Nanobody recognition of an HK97 gp10 family phage protein

The target was a bacterial HK97 gp10 family phage protein, or possibly one domain of it: MLAVSDDVLLLRRARGRIARIRAAITAVDTLCSGTLLRRTKVCGKAGCRCAQDPAARHGPYWEWGHMKGGKLVHRMVSPRQAALFRPAIANYRGVMRLLRRWEAETERMIEAEARRRLR

The starting binder was a nanobody (VHH) of 120 residues: QLQLVESGGGLVQAGGSLRLSCTASGFAIYMGWFRQGPGKEREFVASINNFEGTTYYADSVKGRFTISRDNAKNTLYLQMNSLKSEDTAVYYCAAIRGLGPFNPENFRYWGKGTRVTVSS

The predicted pose of the binder on its target:
Amino acid sequence: MLAVSDDVLLLRRARGRIARIRAAITAVDTLCSGTLLRRTKVCGKAGCRCAQDPAARHGPYWEWGHMKGGKLVHRMVSPRQAALFRPAIANYRGVMRLLRRWEAETERMIEAEARRRLR
Amino acid sequence: QLQLVESGGGLVQAGGSLRLSCTASGFAIYMGWFRQGPGKEREFVASINNFEGTTYYADSVKGRFTISRDNAKNTLYLQMNSLKSEDTAVYYCAAIRGLGPFNPENFRYWGKGTRVTVSS
Repeated sequence: MLAVSDDVLLLRRARGRIARIRAAITAVDTLCSGTLLRRTKVCGKAGCRCAQDPAARHGPYWEWGHMKGGKLVHRMVSPRQAALFRPAIANYRGVMRLLRRWEAETERMIEAEARRRLR
Repeated sequence: QLQLVESGGGLVQAGGSLRLSCTASGFAIYMGWFRQGPGKEREFVASINNFEGTTYYADSVKGRFTISRDNAKNTLYLQMNSLKSEDTAVYYCAAIRGLGPFNPENFRYWGKGTRVTVSS
């Protein structure tokens, strides 16, 4: 008796949390996977000390790494582009966190539904 | 495109109260209020995270202003109490459509504003 009531409440609360997760995902305006890396480089020119002194390395510059066709690729991006990538990448990470929470709610619902049916 | 419509501005005596409303055409993660006084730059007033409920206030309005929401109506409220002449401004509703950390520089959607005048 009490176990059936608890499972009904659990299912109701899980559905409510999923609805809020769906609303948050649909409110996102830009989405970009990958990472931005702050890089410095050595140039290989004769007489340049960038290879010998880490403080003399060229840069910094921004590099966007992402998966394309199953392979990790990198692209150098301008500072203006990096500023646009940052919020989009943050959105992607936020959506992925919300998807994991949605999966957890789904597992909770499946377990509660299975308990209801055994009775 | 997210649309934001403010209302509730007007003339009020110093020490008085006023409630602003902003209706949004859709859900946004962050909604908030900015204001621009005569000859001044637009400044942040208050914001709320509509998903988590966390609120943010400028120091100049803490304790006097309260931000709240009605998510069923996609409506944001600003209750302004103990109004002072320096609160005179055009008040703008604004929104962020993103899941990143709160940052007032990321507001991209703006209403047309509603005028608040505080007389002494």

The site lay on two helical stretches of the target, R17 to A27 and A90 to R101, together with the loop residue V28. It combined small and aliphatic residues, among them I21, A23, A24, G94, V95 and L98, with several arginines. Numbering is sequential along each chain and follows no antibody scheme; both chains began with an arginine at position 97.

All structures and binding outcomes described here were computed, and none was measured. Each candidate was made from the best design up to that point, called the reference, and compared with it.

Candidate 1. F51N was a far poorer predicted binder than the starting design. Binder F51 had rested against target R20, A24 and L98, with a hydrogen bond from its backbone to R20. With asparagine, no reliable bound arrangement emerged. A small polar amide was probably a poor substitute for the ring on this largely nonpolar patch, and F51 was retained.

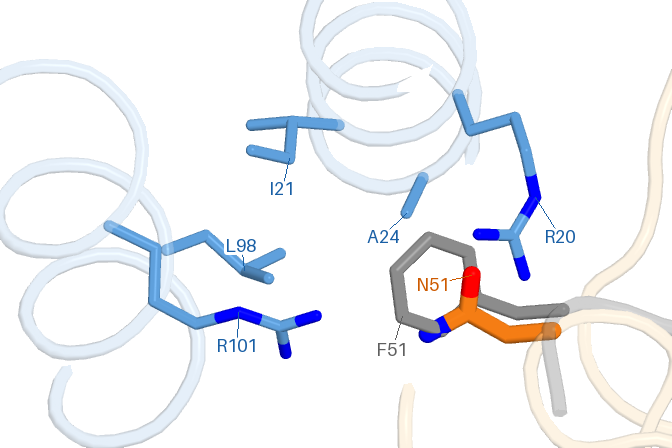
F51N overlaid on the reference pose, with the old side chain in gray, the new one in orange and target R20, I21, A24, L98 and R101 in blue. These views use one predicted model apiece and draw its polar contacts as dashes; the discussion ignores those that don't recur across predictions.

Candidate 2. L99S underperformed heavily in silico and was dropped. The binder's leucine had spanned the two halves of the site, touching target V28 on one side and G94, V95 and L98 on the other, while its backbone hydrogen-bonded to N91. The serine variant could not be placed with confidence. Since serine offers the same backbone groups, the loss of hydrophobic bulk was the likely cause.

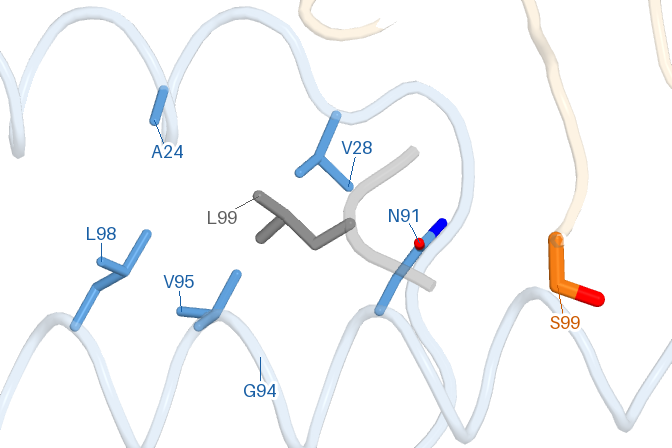
L99S overlaid on the reference pose, among target V28, N91, G94, V95 and L98.

Candidate 3. R97K was computed to be unfavorable. Binder R97 had lain against target A27 and D29, with a hydrogen bond to the backbone of A27 and a main-chain bond to D29. Lysine preserved the charge but left the binding mode uncertain, suggesting that the shape or hydrogen bonding of the guanidinium group also mattered. Arginine stayed.

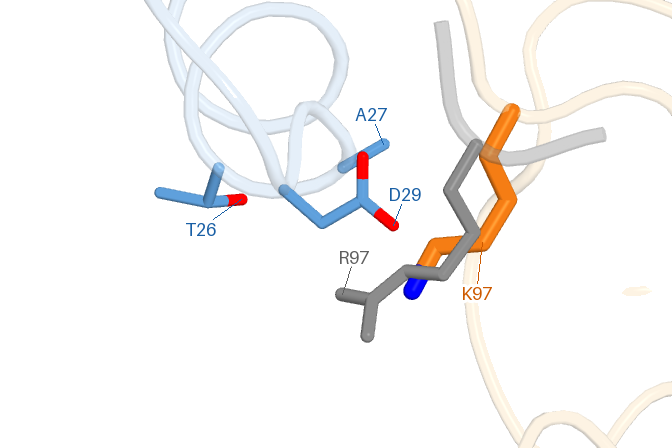
Binder R97K beside target T26, A27 and D29.

Candidate 4. G98K was expected to reduce affinity greatly and was not kept. Binder G98 had only grazed target N91, yet the lysine variant gave no dependable complex. Glycine may have mattered for its compactness or for the backbone shape it allowed next to binder L99.

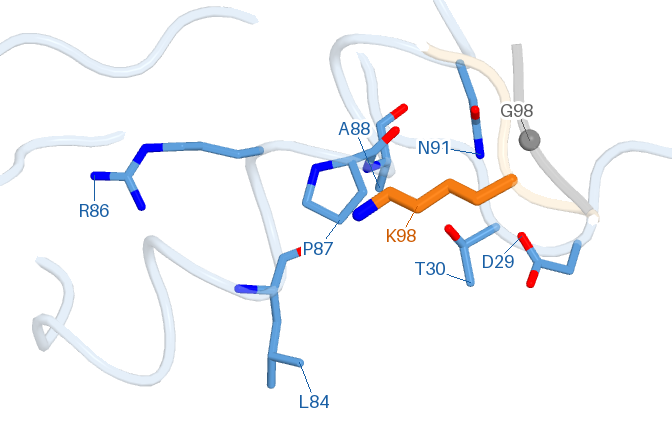
G98K overlaid on the reference pose, near target D29, R86, P87 and N91.

Candidate 5. I29L/E105R outperformed the starting design in silico and became the reference. Binder I29 had touched target A24 and A27, whereas L29 made no persistent contact, and position 105 made none before or after. The gains lay elsewhere: binder E52 formed a salt bridge with target R101, and the backbone of binder L99 hydrogen-bonded to target R97. Meanwhile target A27 lost its contact with binder F27 and its hydrogen bond from binder R97. The nanobody appeared to have settled differently on the site, an effect that could not be assigned to either mutation alone.

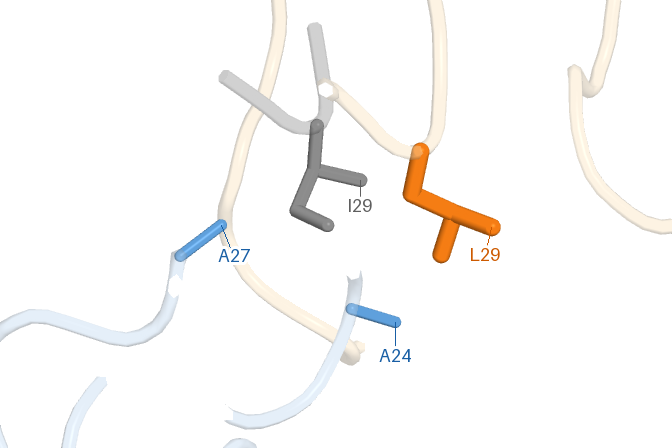
I29L with target A24 and A27.

Candidate 6. F51Y/G98R was far inferior by the score, and the reference stood. Binder F51 had by now lain against target R20, I21, L98 and R101, while G98 still brushed N91. The double mutant had no well-defined placement. A hydroxyl on the nonpolar patch, a long cation in place of glycine, or both could have been responsible.

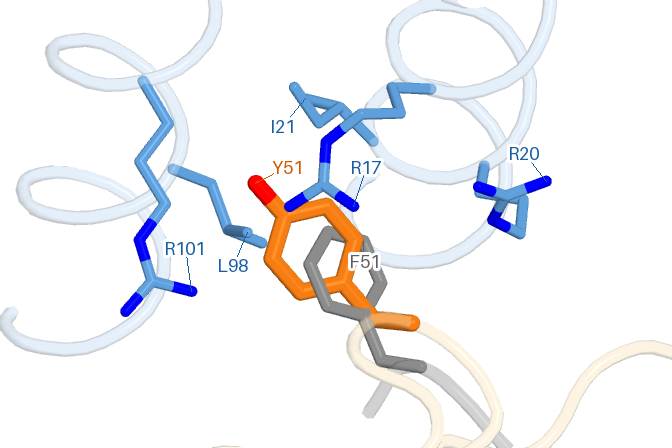
F51Y among target R17, R20, I21, L98 and R101.

Candidate 7. N50W/E52W was computed to be strongly unfavorable and was discarded. Binder N50 had made only marginal contact with target R20, but E52 had paired with target R101. No credible complex was obtained with the tryptophans. They removed the charge needed for that salt bridge and may also have crowded the loop on both sides of binder F51.

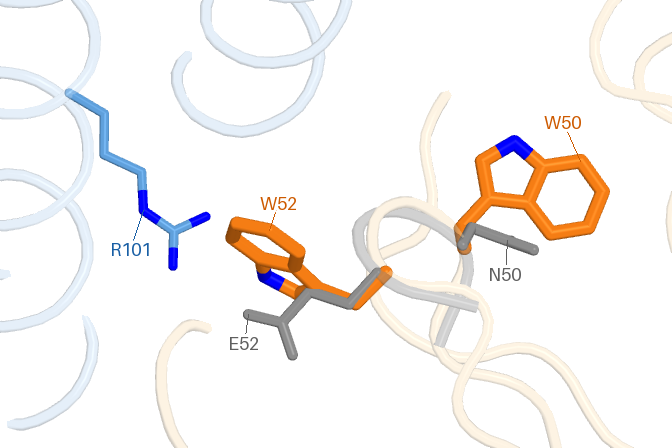
N50W/E52W overlaid on the reference pose, with target R101.

Candidate 8. F27M/E52Y gave a much poorer predicted binder, so neither mutation was kept. Binder F27 had covered target A23 and A24, whose small side chains leave room for a flat ring, and E52 had supplied the salt bridge to target R101. The variant's position on the target was unresolved. Loss of the acid, shared with candidate 7, was a plausible contributor, as was the exchange of a rigid ring for flexible methionine.

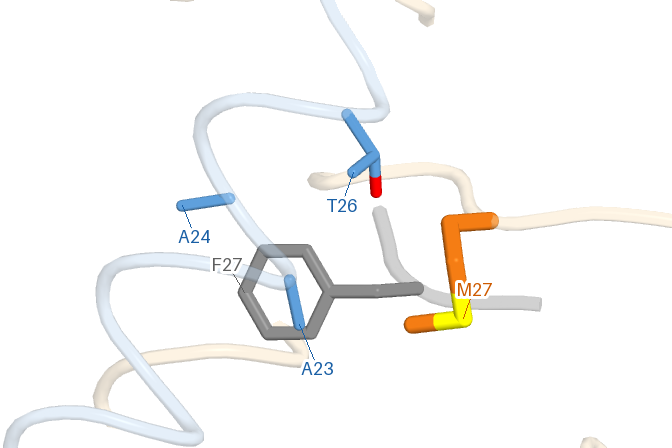
F27M beside target A23, A24 and T26.

Candidate 9. R97N underperformed the reference by a wide margin in silico and was rejected. At this stage binder R97 merely leaned on target A27, yet asparagine left no trustworthy binding mode. That modest contact did not explain so large a loss; the arginine may also have supported its own loop.

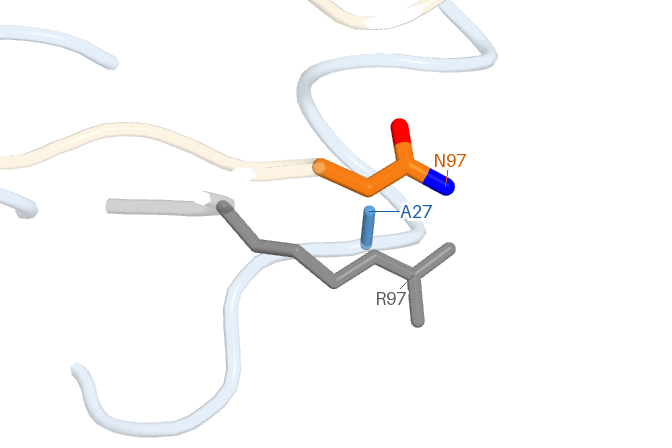
Binder R97N next to target A27.

Candidate 10. F51V was a better predicted binder and became the reference, joining I29L/E105R. The phenylalanine had reached target R20, I21, L98 and R101. Valine kept R20 and I21, gave up the more distant partners, and made a hydrogen bond from its backbone to target R17. In addition, the backbone of binder N50 bonded to target R20, and binder L99 gained contact with target A24. A smaller side chain that was still hydrophobic probably let the loop approach the first helix more closely, so that backbone bonding more than repaid the lost packing.

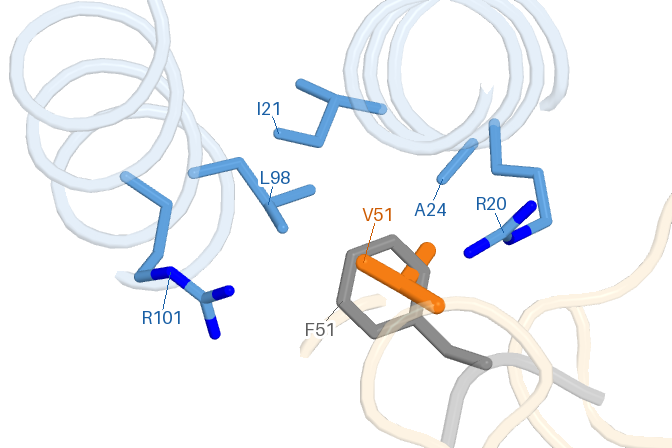
F51V among target R20, I21, A24, L98 and R101.

Candidate 11. G100Y was expected to reduce affinity sharply. Binder G100 had just skimmed target A90, and the tyrosine variant could not be reliably positioned. There may have been too little room for a ring against the helix, or the loop may have needed glycine's flexibility. G100 was retained.

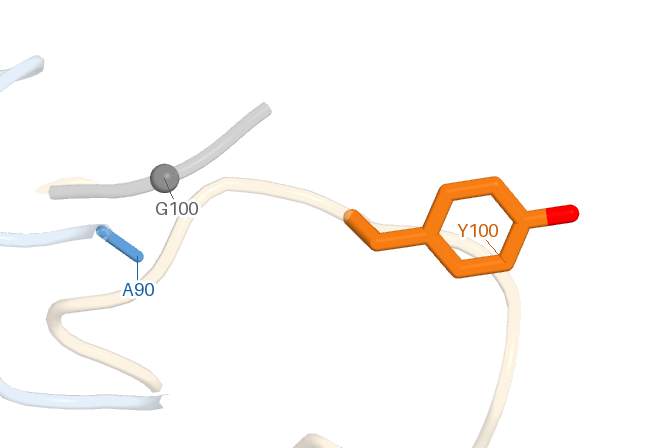
G100Y overlaid on the reference pose, beside target A90.

Candidate 12. L29E/V51L proved markedly inferior by the score and was set aside. Binder L29 had lain at the edge of contact with target R97, while V51 had engaged target R17, R20 and I21. Although glutamate could in principle pair with an arginine, no convincing complex formed. Leucine's extra reach may have spoiled the close fit at 51, but its effect could not be separated from that of the new charge.

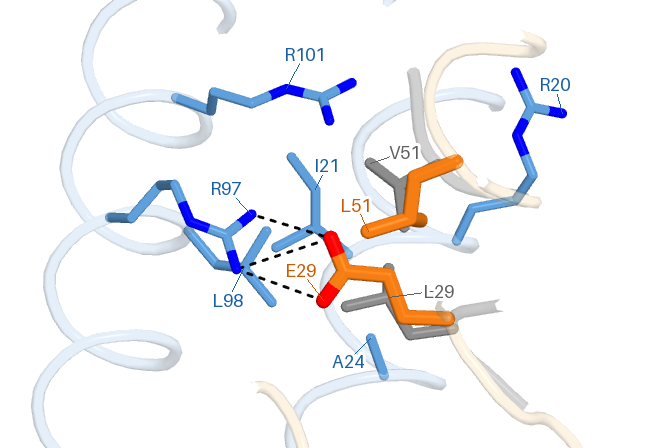
L29E/V51L with target R20, I21, A24, R97, L98 and R101.

Candidate 13. F27Y/V51T underperformed severely in silico, leaving the reference unchanged. Binder F27 had rested on target R20, A23 and A24, and V51 on R20 and I21. Each mutation roughly preserved shape while introducing a hydroxyl, and together they left the pose in doubt. The cost of burying a polar group against nonpolar surface was a reasonable explanation at either position.

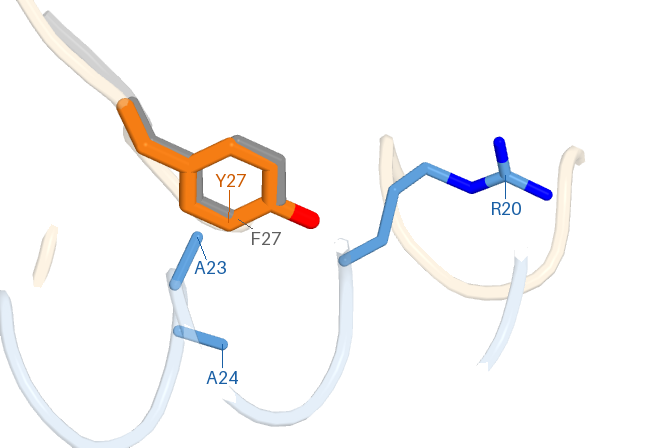
F27Y beside target R20, A23 and A24.

Candidate 14. R97K/G98S was a far poorer predicted binder and was not carried forward. Binder K97 kept the arginine's contact with target A27 and added a hydrogen bond to its backbone. S98, like the glycine, only brushed target V28 and N91. These contacts did not account for the decline, although lysine alone had already been unfavorable in candidate 3.

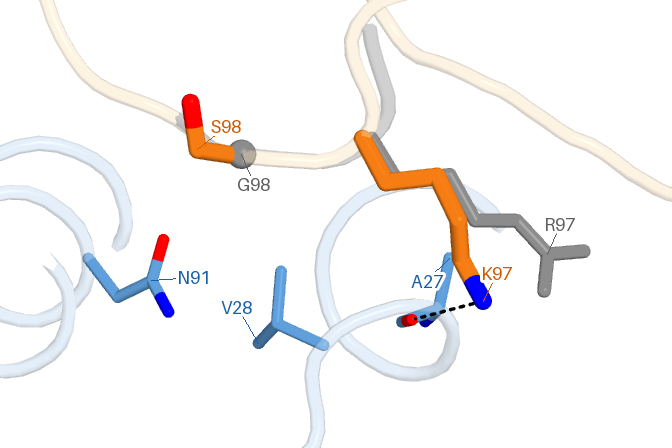
Binder R97K/G98S with target A27, V28 and N91.

Candidate 15. V51I/E52F was computed to be highly unfavorable and was dropped. The mutations enlarged the binder side chain lying on target R20 and I21 and removed the acid that paired with target R101. No bound arrangement could be trusted. As in candidates 7 and 8, an aromatic residue at 52 accompanied a large loss, again with a second mutation that might have shared the blame.

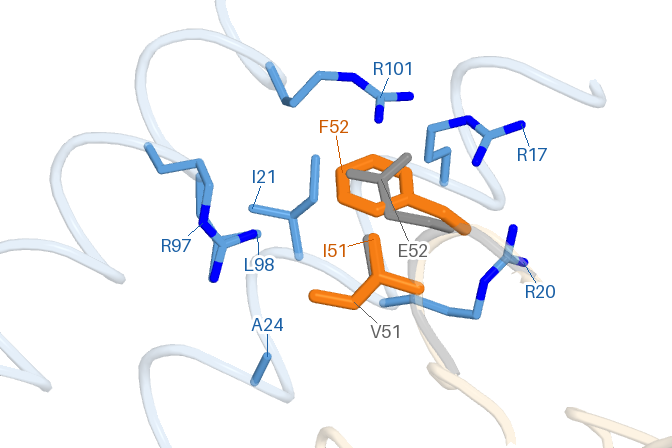
V51I/E52F overlaid on the reference pose, near target R17, R20, I21, L98 and R101.

Candidate 16. With R97M, affinity was expected to fall steeply, and arginine was again retained. Methionine is long enough that it might have reproduced the contact of binder R97 with target A27, but the variant found no assured placement. Taken with lysine and asparagine, it suggested that charge, polarity or length alone could not replace arginine.

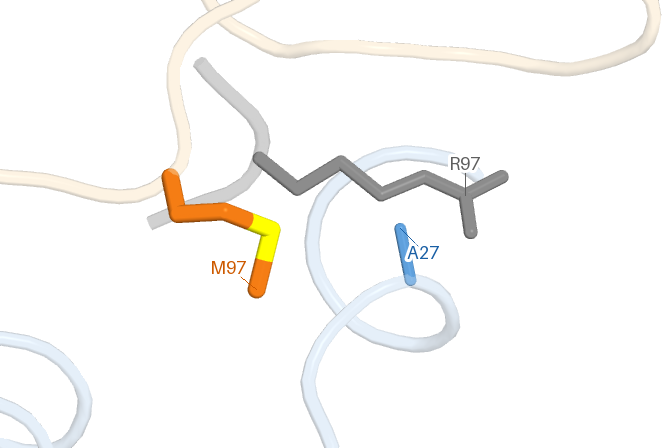
Binder R97M overlaid on the reference pose, next to target A27.

Candidate 17. N50S/E52L was greatly inferior by the score and was rejected. The backbone of binder N50 had bonded to target R20, and E52 had bridged to target R101; the variant's contacts were too uncertain to read. Serine could in principle keep a backbone bond, whereas leucine cannot form a salt bridge, which pointed to position 52 without isolating it.

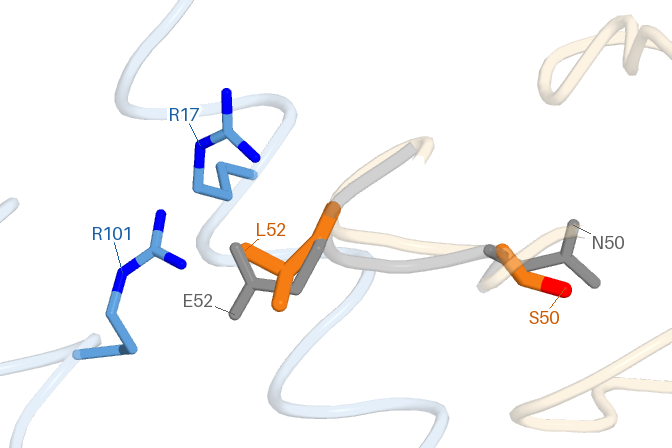
N50S/E52L overlaid on the reference pose, with target R17 and R101.

Candidate 18. E52D/G98R underperformed in silico, though less drastically, and the reference held. The shorter D52 scarcely reached target R101, so the salt bridge was lost despite the conserved charge. Binder R98 lay against target P87, whereas glycine had grazed V28 and N91. Binder V51 gained a backbone bond to target R20 but left I21, while binder N71 and L99 lost contact with target R20 and A24, respectively. A large residue could thus be accommodated at 98, but the pair of mutations seemed to loosen packing elsewhere.

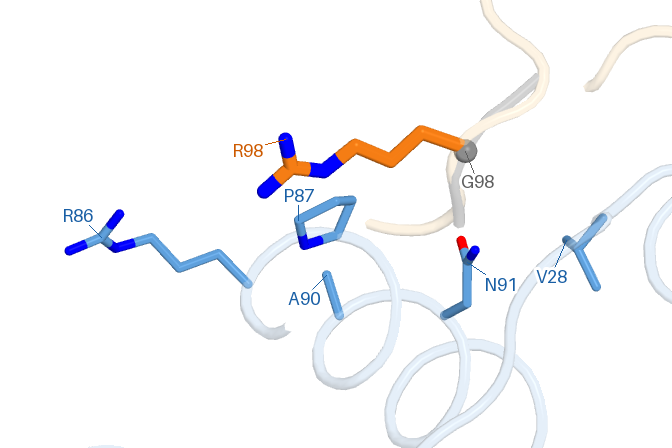
G98R among target V28, R86, P87, A90 and N91.

Candidate 19. Y30R/V51I yielded a much poorer predicted binder and was not kept. Binder position 30 had no lasting contact with the target as either residue. I51 touched target L98, giving up valine's packing on R20 and I21 and its backbone bond to R17. The added carbon may have displaced the loop from the first helix, although an indirect effect of Y30R could not be excluded.

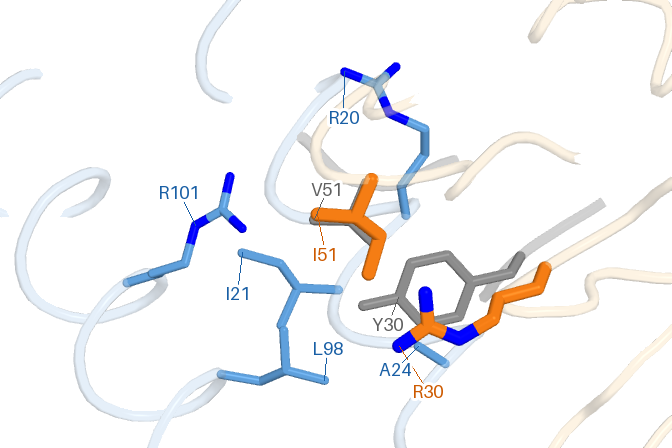
Y30R/V51I with target R20, I21, A24, L98 and R101.

The best design overall was candidate 10, which carried I29L/F51V/E105R: QLQLVESGGGLVQAGGSLRLSCTASGFALYMGWFRQGPGKEREFVASINNVEGTTYYADSVKGRFTISRDNAKNTLYLQMNSLKSEDTAVYYCAAIRGLGPFNPRNFRYWGKGTRVTVSS

It was a far better predicted binder than the starting nanobody, and its interface was modelled with moderate confidence.

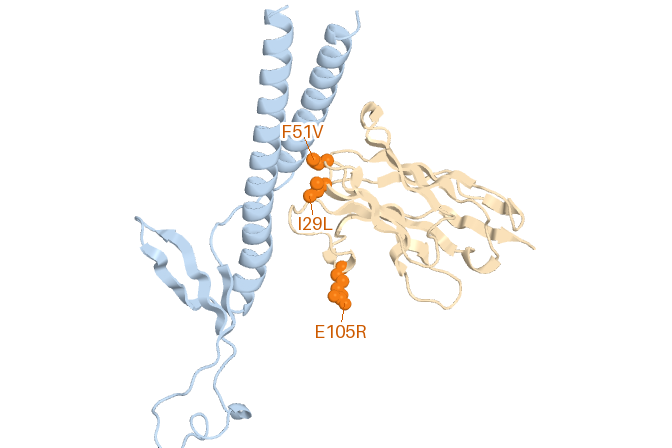
The whole final complex, with the target in pale blue, the binder in pale orange and the side chains that differ from the start as orange spheres.

For this target, the predictions favored closely fitted hydrophobic side chains supported by backbone hydrogen bonds. Binder L99 joined the two halves of the site, contacting target A24, V28, G94, V95 and L98 and bonding through its backbone to target N91 and R97. At binder position 51, compact, nonpolar valine was preferred against target R20 and I21, with the backbones of V51 and N50 bonding to target R17 and R20, respectively. Binder F27 laid an aromatic ring over target R20, A23 and A24, and binder N71 also touched R20.

The predictions further favored glutamate at binder position 52, long enough to reach target R101, arginine at 97 against target A27, and glycines on both sides of L99. Binder L29 and R105 were beneficial as a pair despite having little direct contact. The changes to avoid, on the evidence of single mutations, were a small polar residue at 51 or 99, replacement of binder R97, and a bulky residue at 98 or 100. Paired mutations argued more tentatively against removing or shortening the acid at 52, altering the ring at 27, or extending V51 to leucine or isoleucine.